# Editing a nanobody against an NADPH-dependent reductive aminase-like protein

The target is an NADPH-dependent reductive aminase-like C-terminal domain-containing protein from Actinomycetes.

Target sequence, possibly a single domain: MMWSILNAWLQGTALLRTAGVDAATYAPFAQQIATVVAEWLPGHAEQVDSGSFRAEVSALETDARAMAHLIEESEAAGVNAELPKLFKAMADRSIAAGHGGEQYPVLIEEFGKPGDA

Starting nanobody, numbered sequentially along the chain: QVQLVETGGGLVQPGGSLRLSCTASGFTDGVDLDHWVRQAPGKGLEWLSSIRDSDGSTSYADSVKGRFTISRDNAKNTLYLQMNSLQPDDTAVYFCARLIIDESHGVELYWGQGTQVTVSS

Co-folded model of the target and the binder:
């Protein structure tokens, strides 16, 4: 978990630097975002444990569209997009398997698969 | 149409006080966090303070801690910044910002137009 949070913050920082926003300015916003997202974990854990991924707030396909926009913006700014591309690739496989209408925790099934190419 | 409008800026002498207001309109979703940010002449953006809608918890930059107080009046949909012990270095354009976080929208950050605060003799 630690490295994933740090990497996401570093990618956001690299992108915002191209717009003249320094890391010290972004860091408090990133902390607040992480705090809010962390509060979703108990509800997502209930979905994982039950195996029921009903989309109460949003669908995985909506999240995948947001990832695509982040990839496009990063590439247009000359920022490495490996991280959002990894997230998008996992989401795309889950959508192709018919889970596009389900909530984000359905991606747990991608982590249960062998990671070979 | 969503809108954030700051008011209450102006000219104040060193050691003085000022209260900024930010009135929100047109928002259909709940708020996650409201913020105050400033930009001094020739400088970048500086985050000052945040208040969280769900529990009213606050945070402050070290540069303003103890002098500035963030608050919200939910009935008026208005964010406040009480600024005490103002010094010339506090001269800036002050912006309010609203952060909305959910899976359907992702992360959205809305800005006001800003209000000028000038601290000088």
């Amino acid at each position: 978990m630690m490295w994933s949070i740090l990497n996401a913050w570093l990618q956001g920082t690299a992108l915002l630097r191209t717009a003249g926003v320094d890391a010290a300015t972004y860091a408090p916003f990133a902390q607040q975002i992480a705090t809010v997202v962390a509060e979703w974990l108990p509800g997502h854990a209930e979905q994982v444990d039950s195996g029921s991924f009903r989309a109460e707030v949003s669908a995985l396909e909506t999240d995948a569209r947001a990832m695509a926009h982040l990839i496009e913006e990063s590439e247009a700014a000359g920022v490495n997009a490996e991280l959002p591309k990894l997230f998008k690739a996992m989401a795309d496989r889950s959508i192709a398997a018919g889970h596009g209408g389900e909530q984000y925790p359905v991606l747990i099934e991608e982590f249960g698969k062998p990671g070979d190419a | 149409q969503v809108q954030l409008v700051e008011t209450g800026g102006g000219l104040v002498q060193p050691g003085g006080s000022l209260r900024l207001s930010c009135t929100a309109s047109g928002f259909t979703d709940g708020v996650d966090l409201d913020h105050w940010v400033r930009q001094a002449p020739g400088k970048g953006l500086e985050w000052l303070s945040s208040i969280r809608d769900s529990d009213g918890s606050t945070s402050y930059a070290d540069s303003v801690k103890g002098r500035f107080t963030i608050s919200r009046d939910n009935a008026k949909n208005t964010l406040y910044l009480q600024m005490n012990s103002l010094q010339p270095d506090d001269t800036a354009v002050y912006f309010c910002a609203r952060l909305i976080i959910d899976e359907s929208h992702g992360v959205e950050l809305y800005w006001g137009q800003g209000t000028q605060v000038t601290v000088s003799s």

Every structure and binding outcome described here is a computed prediction, and none comes from an experiment.

## Candidate 1

In the starting binder, R52 in CDR2 rests against target V36 and forms a salt bridge with target E39. In CDR3, E103 lies against target W40 and hydrogen-bonds to H44 and S58, while binder V107 meets target I33. What follows from R52G, E103R and V107I together?

The candidate ranks lower than the starting design, which remains the current lead. No reliable pose emerges. Losing the salt bridge and reversing a charge are both plausible causes, but their effects cannot be separated here.

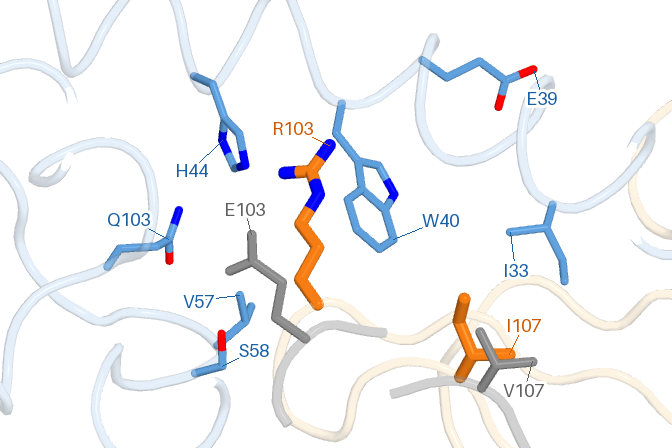
E103R and V107I near target I33, W40, H44 and S58, with old side chains gray, new ones orange and target residues blue. In every panel, a dashed line is a polar contact in that particular model; a bond that most other predictions lack is treated as absent in the text.

## Candidate 2

Binder S104, in CDR3, sits against S58 in a target loop. What does S104A do?

The ranking is essentially unchanged, and the edit is not kept. The alanine only grazes target S58, T62 and D63, so the serine hydroxyl and its contact probably contribute little.

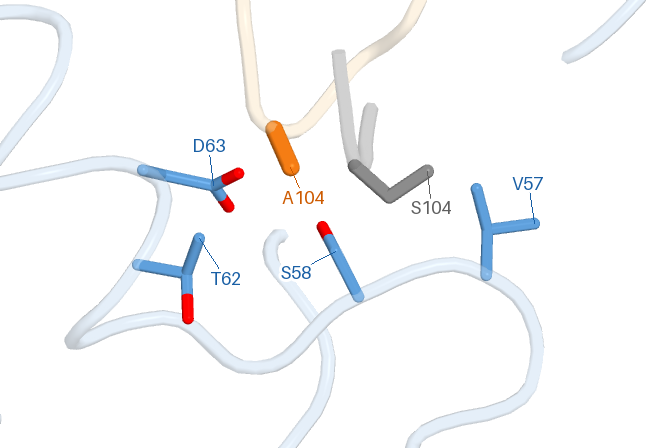
S104A beside target V57, S58, T62 and D63.

## Candidate 3

Binder R52 touches target V36 and pairs with target E39. How does R52Q fare on its own?

The result is a predicted loss, with no dependable placement of the binder. Glutamine is polar but shorter and uncharged, which suggests that arginine's reach or its positive charge matters opposite this acidic helix residue. R52 stays.

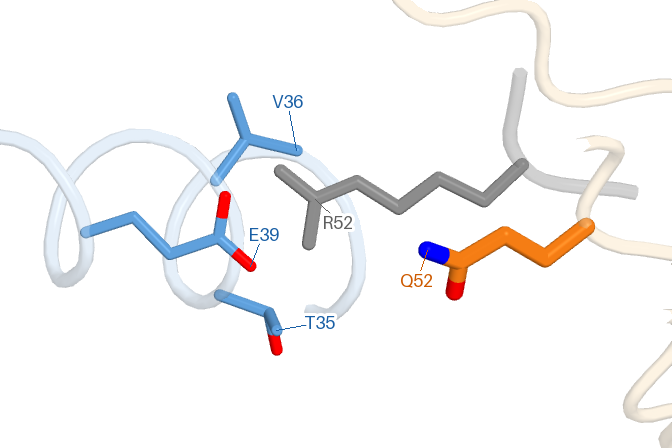
R52Q with target T35, V36 and E39.

## Candidate 4

Binder S50 in CDR2 brushes target Q32, while binder L99 and S104 in CDR3 contact target I33 and S58, respectively. What is the effect of S50G, L99K and S104V?

The set is expected to hurt greatly and is dropped. The pose is too uncertain to show new contacts. A charged lysine beside nonpolar target I33 is a reasonable suspect, although none of these edits is tested alone.

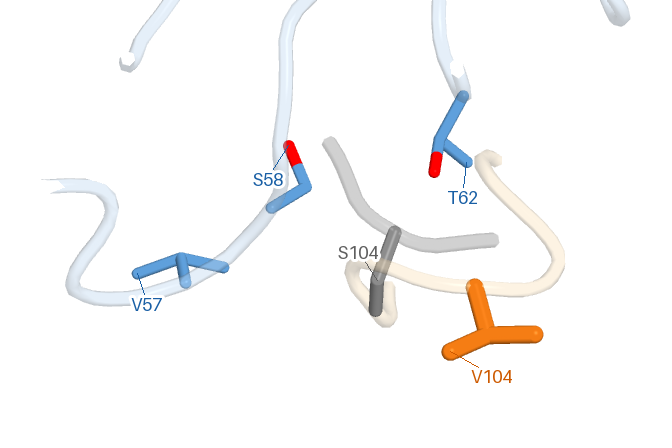
S104V, laid onto the earlier design's pose, near target V57, S58 and T62.

## Candidate 5

Binder L109, late in CDR3, leans on the aromatic ring of F29 in a target helix. Where does L109D rank?

It ranks far lower than the current lead, and the binder finds no convincing position. Aspartate offers little hydrophobic surface and is costly to strip of water, so it probably makes a poor partner for the ring. The leucine is retained.

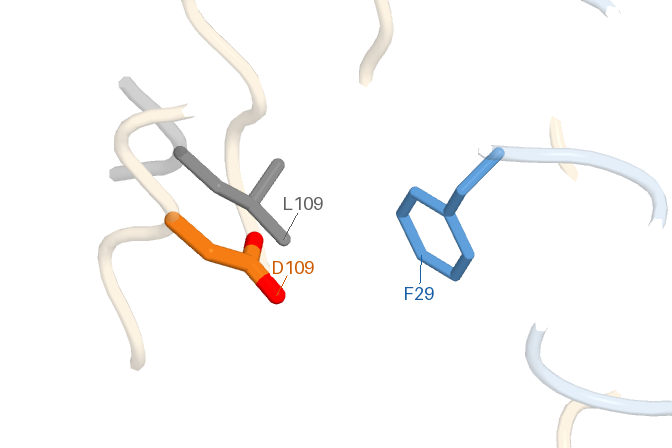
L109D next to target F29.

## Candidate 6

In CDR3, binder I101 nestles among target I33, V36 and W40. Binder E103 engages target W40, H44 and S58, and binder V107 touches target I33. What happens with I101P, E103N and V107I?

A large predicted loss follows, without a trustworthy pose, and the current lead stands. Proline may distort the loop and shrink its hydrophobic contact, while asparagine may fall short of the glutamate's partners. Each edit's share is unknown.

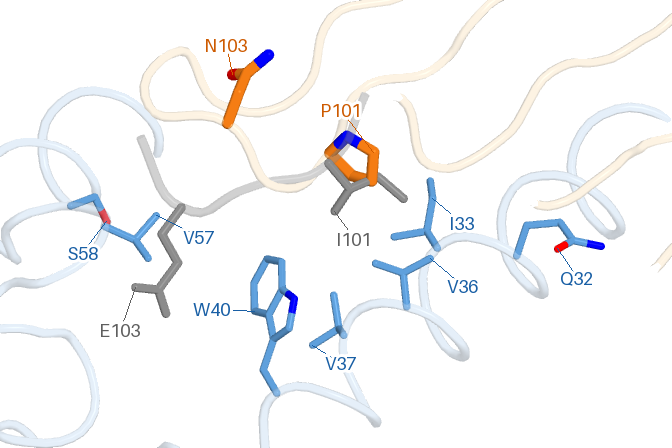
E103N and I101P, overlaid on the earlier design's pose, with target I33, V36, W40 and S58.

## Candidate 7

Next to binder I101 and its contacts with target I33, V36 and W40, binder D102 lightly touches target W40 and V57. How do I101F and D102M compare with the current lead?

The pair ranks far lower and is discarded, with no clear binding arrangement. Added hydrophobicity is evidently not enough. Phenylalanine may be too bulky for the space isoleucine occupies, though the methionine could also contribute.

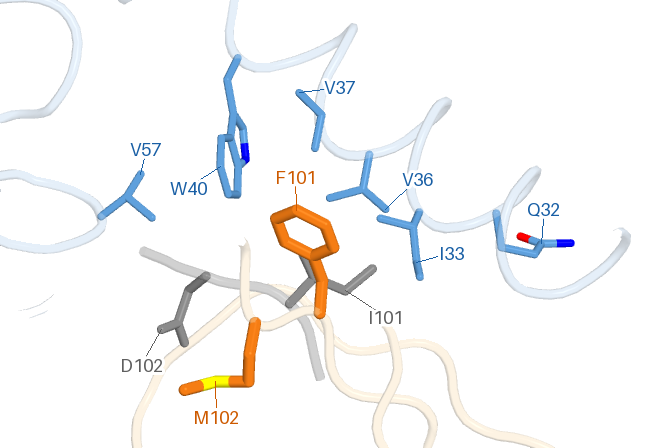
I101F and D102M among target I33, V36, W40 and V57.

## Candidate 8

What if I101Q is the only edit, at the binder position that meets target I33, V36 and W40?

The predicted loss is large, and the complex cannot be modelled with confidence. This isolates position 101 as important. A polar amide probably cannot replace a branched hydrocarbon against this nonpolar patch, and I101 stays.

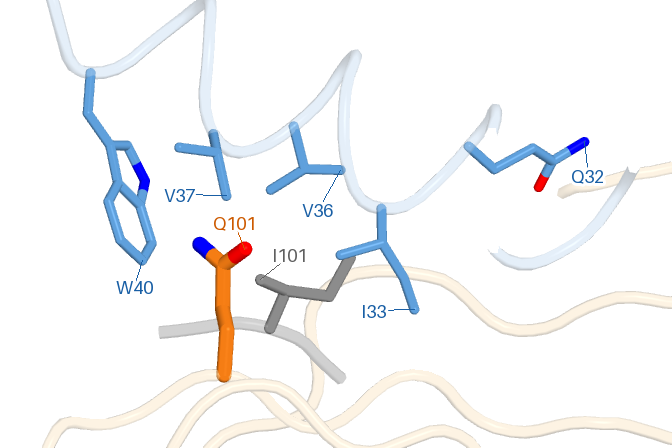
I101Q facing target I33, V36 and W40.

## Candidate 9

Binder L33, in CDR1, lies against target Q32. What does L33F bring?

The modelled interface improves, and this candidate becomes the current lead. Binder F33 keeps the contact with target Q32 and also reaches target V36, which binder R52 no longer touches. The broader ring likely covers this stretch of helix more fully than leucine does.

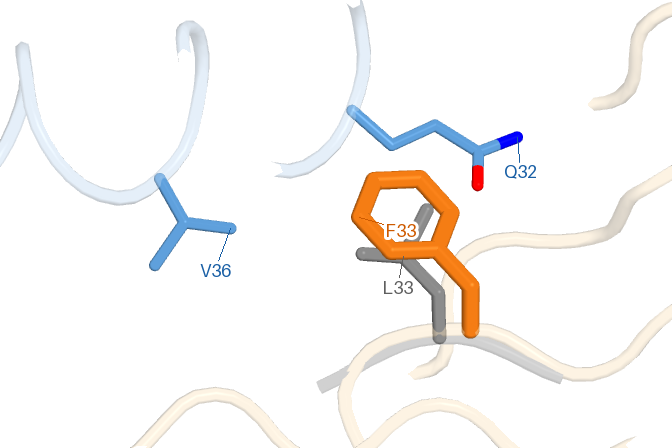
L33F alongside target Q32 and V36.

## Candidate 10

In CDR3, binder I100 has no consistent target contact, and binder V107 rests on target I33. How does trimming both, with I100V and V107A, turn out?

The candidate comes out about level with the current lead and is not adopted. Binder V100 still has no regular partner, and A107 still meets target I33. A small nonpolar side chain seems sufficient at 107.

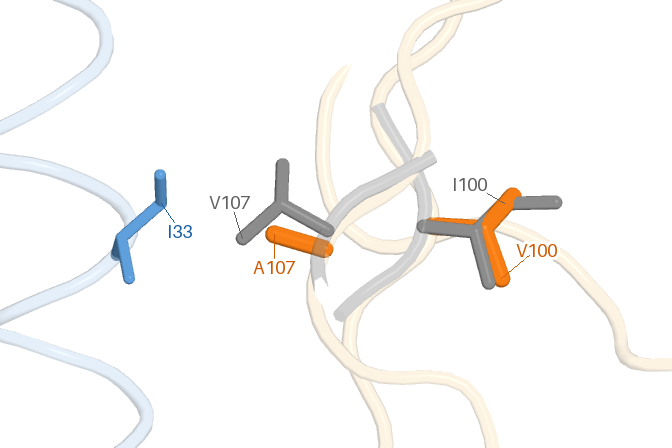
V107A and I100V with target I33.

## Candidate 11

Binder R52 pairs with target E39, binder D102 skims target W40 and V57, and binder V107 contacts target I33. What comes of R52G, D102L and V107E?

The modelled interface deteriorates sharply, so none is kept. Binder G52 makes no lasting contact, L102 only grazes target W40, and binder E107 lies against target I33. Binder V31 gains a contact with target V36. The missing salt bridge and a charge against a nonpolar residue could both account for the decline.

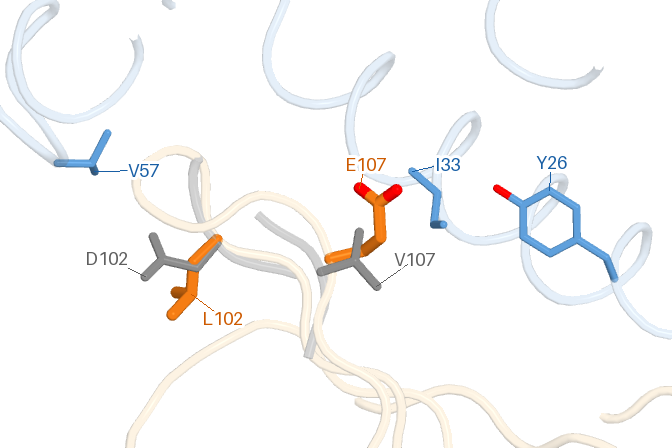
V107E and D102L near target Y26, I33 and V57.

## Candidate 12

Binder I101 contacts target I33, V36 and W40. In the current lead, binder S104 meets target S58 and T62, and binder V107 meets target I33. What is predicted for I101V, S104A and V107A?

There is no appreciable change, and the current lead holds. Binder V101 keeps the isoleucine's partners, A104 loosens its contacts, and both A107 and L99 rest on target I33. Valine probably serves at 101 because it retains isoleucine's branched, nonpolar character.

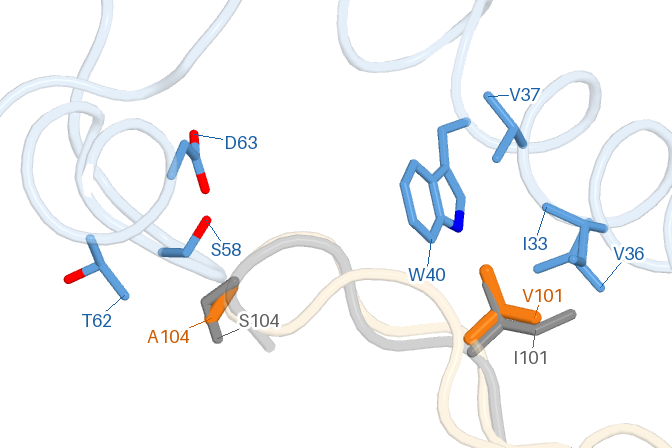
I101V and S104A with target I33, V36, W40, S58 and T62.

## Candidate 13

Binder R52 forms its salt bridge with target E39, and binder L109 lies on target F29. Are R52Y and L109I expected to help, hurt or do neither?

They are expected to hurt and are set aside. The tyrosine scarcely reaches target E39, while the isoleucine keeps target F29. Binder V31 gains target V36, and target S58 trades its contact with binder S104 for a backbone hydrogen bond with binder E103. The lost charge pair is the likeliest cause, in line with R52Q.

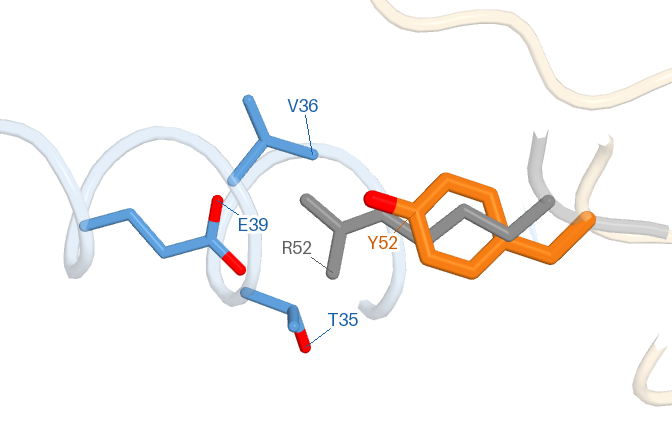
R52Y opposite target T35, V36 and E39.

## Candidate 14

Binder V31 in CDR1 has no stable target partner, and binder D102 only brushes target W40 and V57. How do V31T and D102S fare?

They give a predicted gain, and both join L33F in the current lead. Binder T31 has no regular contact either, and S102 just grazes target W40. Binder E103 gains a backbone hydrogen bond with target S58 as binder S104 loosens from it. That exchange also occurs in candidate 13, so the contacts do not readily explain the gain.

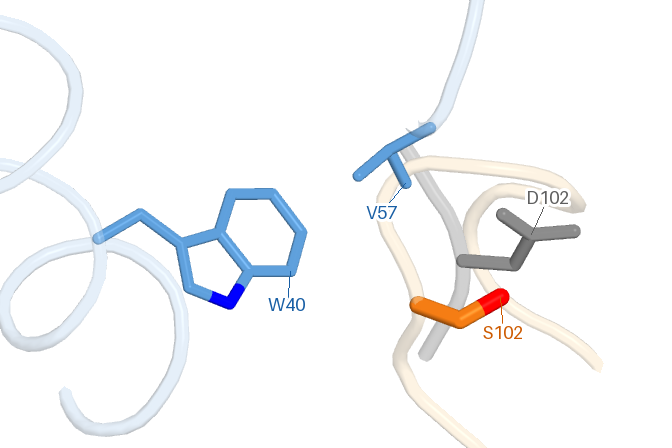
D102S beside target W40 and V57.

## Candidate 15

Binder E103 now lies against target W40 and V57, hydrogen-bonds to target H44 and Q103, and has the backbone bond with target S58. What does removing its charge through E103Q do?

The ranking hardly moves, so the current lead keeps E103. The glutamine loses the bond to target H44 but preserves the other contacts. Length and hydrogen-bonding ability appear to matter more here than negative charge.

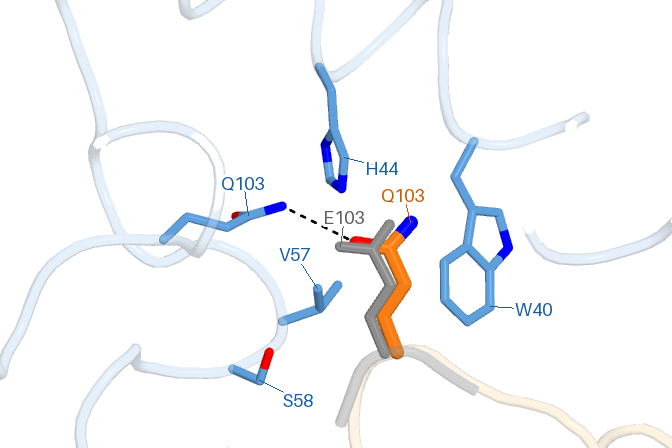
Binder E103Q among target W40, H44, V57, S58 and Q103.

## Candidate 16

In the current lead, binder L99 makes only glancing contact with target F29, Q32 and I33. Where does L99I place?

It ranks lower, and the leucine stays. The isoleucine does settle against target F29, so the contacts alone do not account for the result. Branching closer to the backbone might disturb the base of CDR3.

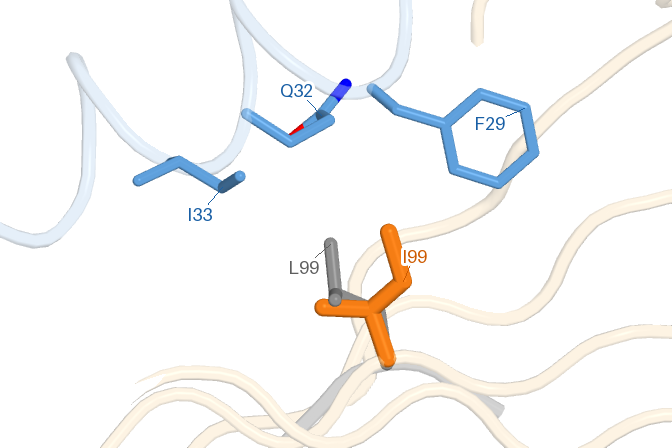
L99I near target F29, Q32 and I33.

## Candidate 17

Binder F33 covers target Q32 and V36, binder R52 pairs with target E39, and binder E103 engages target W40, H44, V57, S58 and Q103. What results from F33L, R52P and E103D?

The predicted loss is severe, no credible pose is found, and the edits are rejected. Together they undo a favorable edit, remove the positive charge facing target E39 and shorten the side chain at binder position 103. Any of these may contribute.

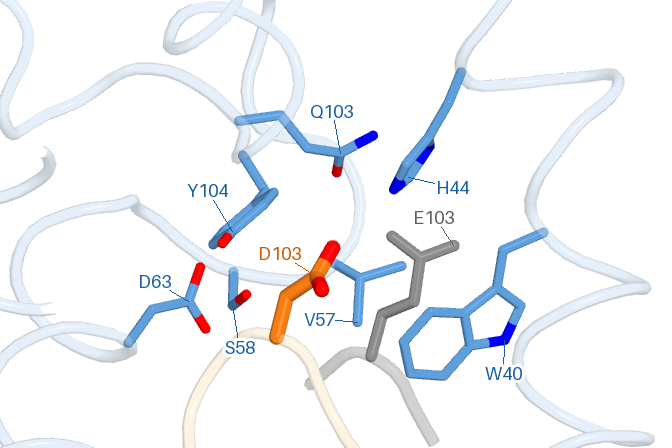
Binder E103D with target W40, H44, S58, D63 and Q103.

## Candidate 18

Binder I100 lacks a persistent contact, whereas binder E103 meets target W40, H44, V57, S58 and Q103. What happens when I100V accompanies E103Q?

The combination ranks lower and is not carried forward. Binder V100 gains no partner, and the glutamine makes the same contacts as in candidate 15. That comparison points to I100V or the pairing, yet I100V is tolerated alongside V107A in candidate 10. The contacts leave the difference unexplained.

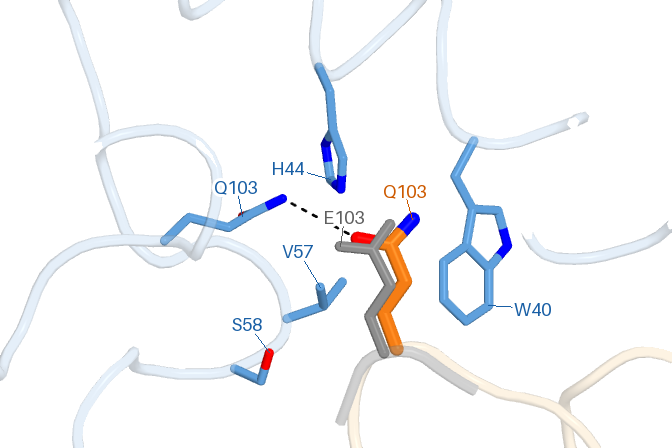
Binder E103Q shown against target W40, H44, V57, S58 and Q103.

## Candidate 19

Binder D32 in CDR1 has no sustained target contact. Binder E103 meets target W40, H44, V57, S58 and Q103, and binder S104 skims target V57 and S58. What do D32K, E103Q and S104A do together?

The modelled interface improves, and this candidate becomes the current lead. Binder K32 has no regular partner, and the glutamine keeps all the glutamate's contacts except target H44. Binder A104 now rests on target V57, and binder T31 on target V36.

E103Q and S104A each make little difference alone in earlier designs. The gain may therefore come from D32K, perhaps through charge or a shift in CDR1, or from the combination.

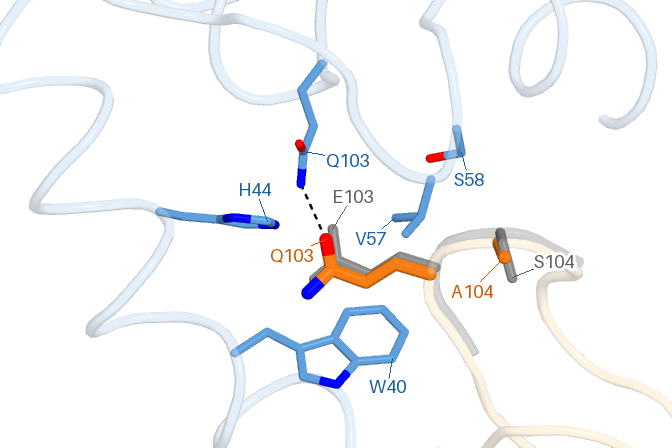
Binder E103Q and S104A beside target W40, H44, V57, S58 and Q103.

## The final design and what the target wants

Candidate 19 is the best design overall and ranks far higher than the start. It carries V31T, D32K, L33F, D102S, E103Q and S104A.

Final sequence: QVQLVETGGGLVQPGGSLRLSCTASGFTDGTKFDHWVRQAPGKGLEWLSSIRDSDGSTSYADSVKGRFTISRDNAKNTLYLQMNSLQPDDTAVYFCARLIISQAHGVELYWGQGTQVTVSS

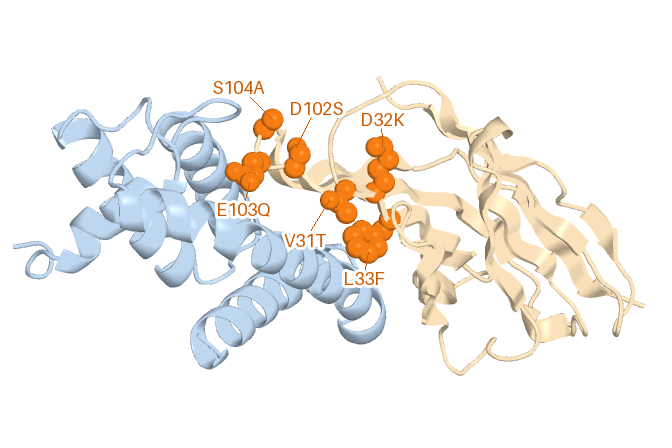
The whole final complex, with the target pale blue, the binder pale orange and side chains that differ from the start as orange spheres.

The predictions favor nonpolar coverage of the target's helical residues F29, I33, V36 and W40. Binder position 101 suits isoleucine or valine, and an aromatic ring at binder 33 spans target Q32 and V36. Leucine is the best-supported choice at binder 99 and 109, while 107 accepts valine or alanine.

Among the polar contacts, the predictions favor arginine at binder 52 opposite target E39, since every candidate that replaces it ranks lower. At binder 103, glutamate or glutamine can lie against target W40 and V57 while hydrogen-bonding to target Q103. Binder T31, K32, S102 and A104 are favored only as parts of combined edits.

Other binder residues complete the modelled interface without being tested individually. H35 and W47 touch target F29, binder H35 and S50 hydrogen-bond to target Q32, and binder L45 makes a backbone hydrogen bond with target T25.

The clearest things to avoid, according to the single edits, are a polar amide at binder 101 and an acid at 109, followed by glutamine at 52 and isoleucine at 99. Combined edits also cast doubt on proline or phenylalanine at 101, on charges at 99 or 107, and on a shorter or positive side chain at 103.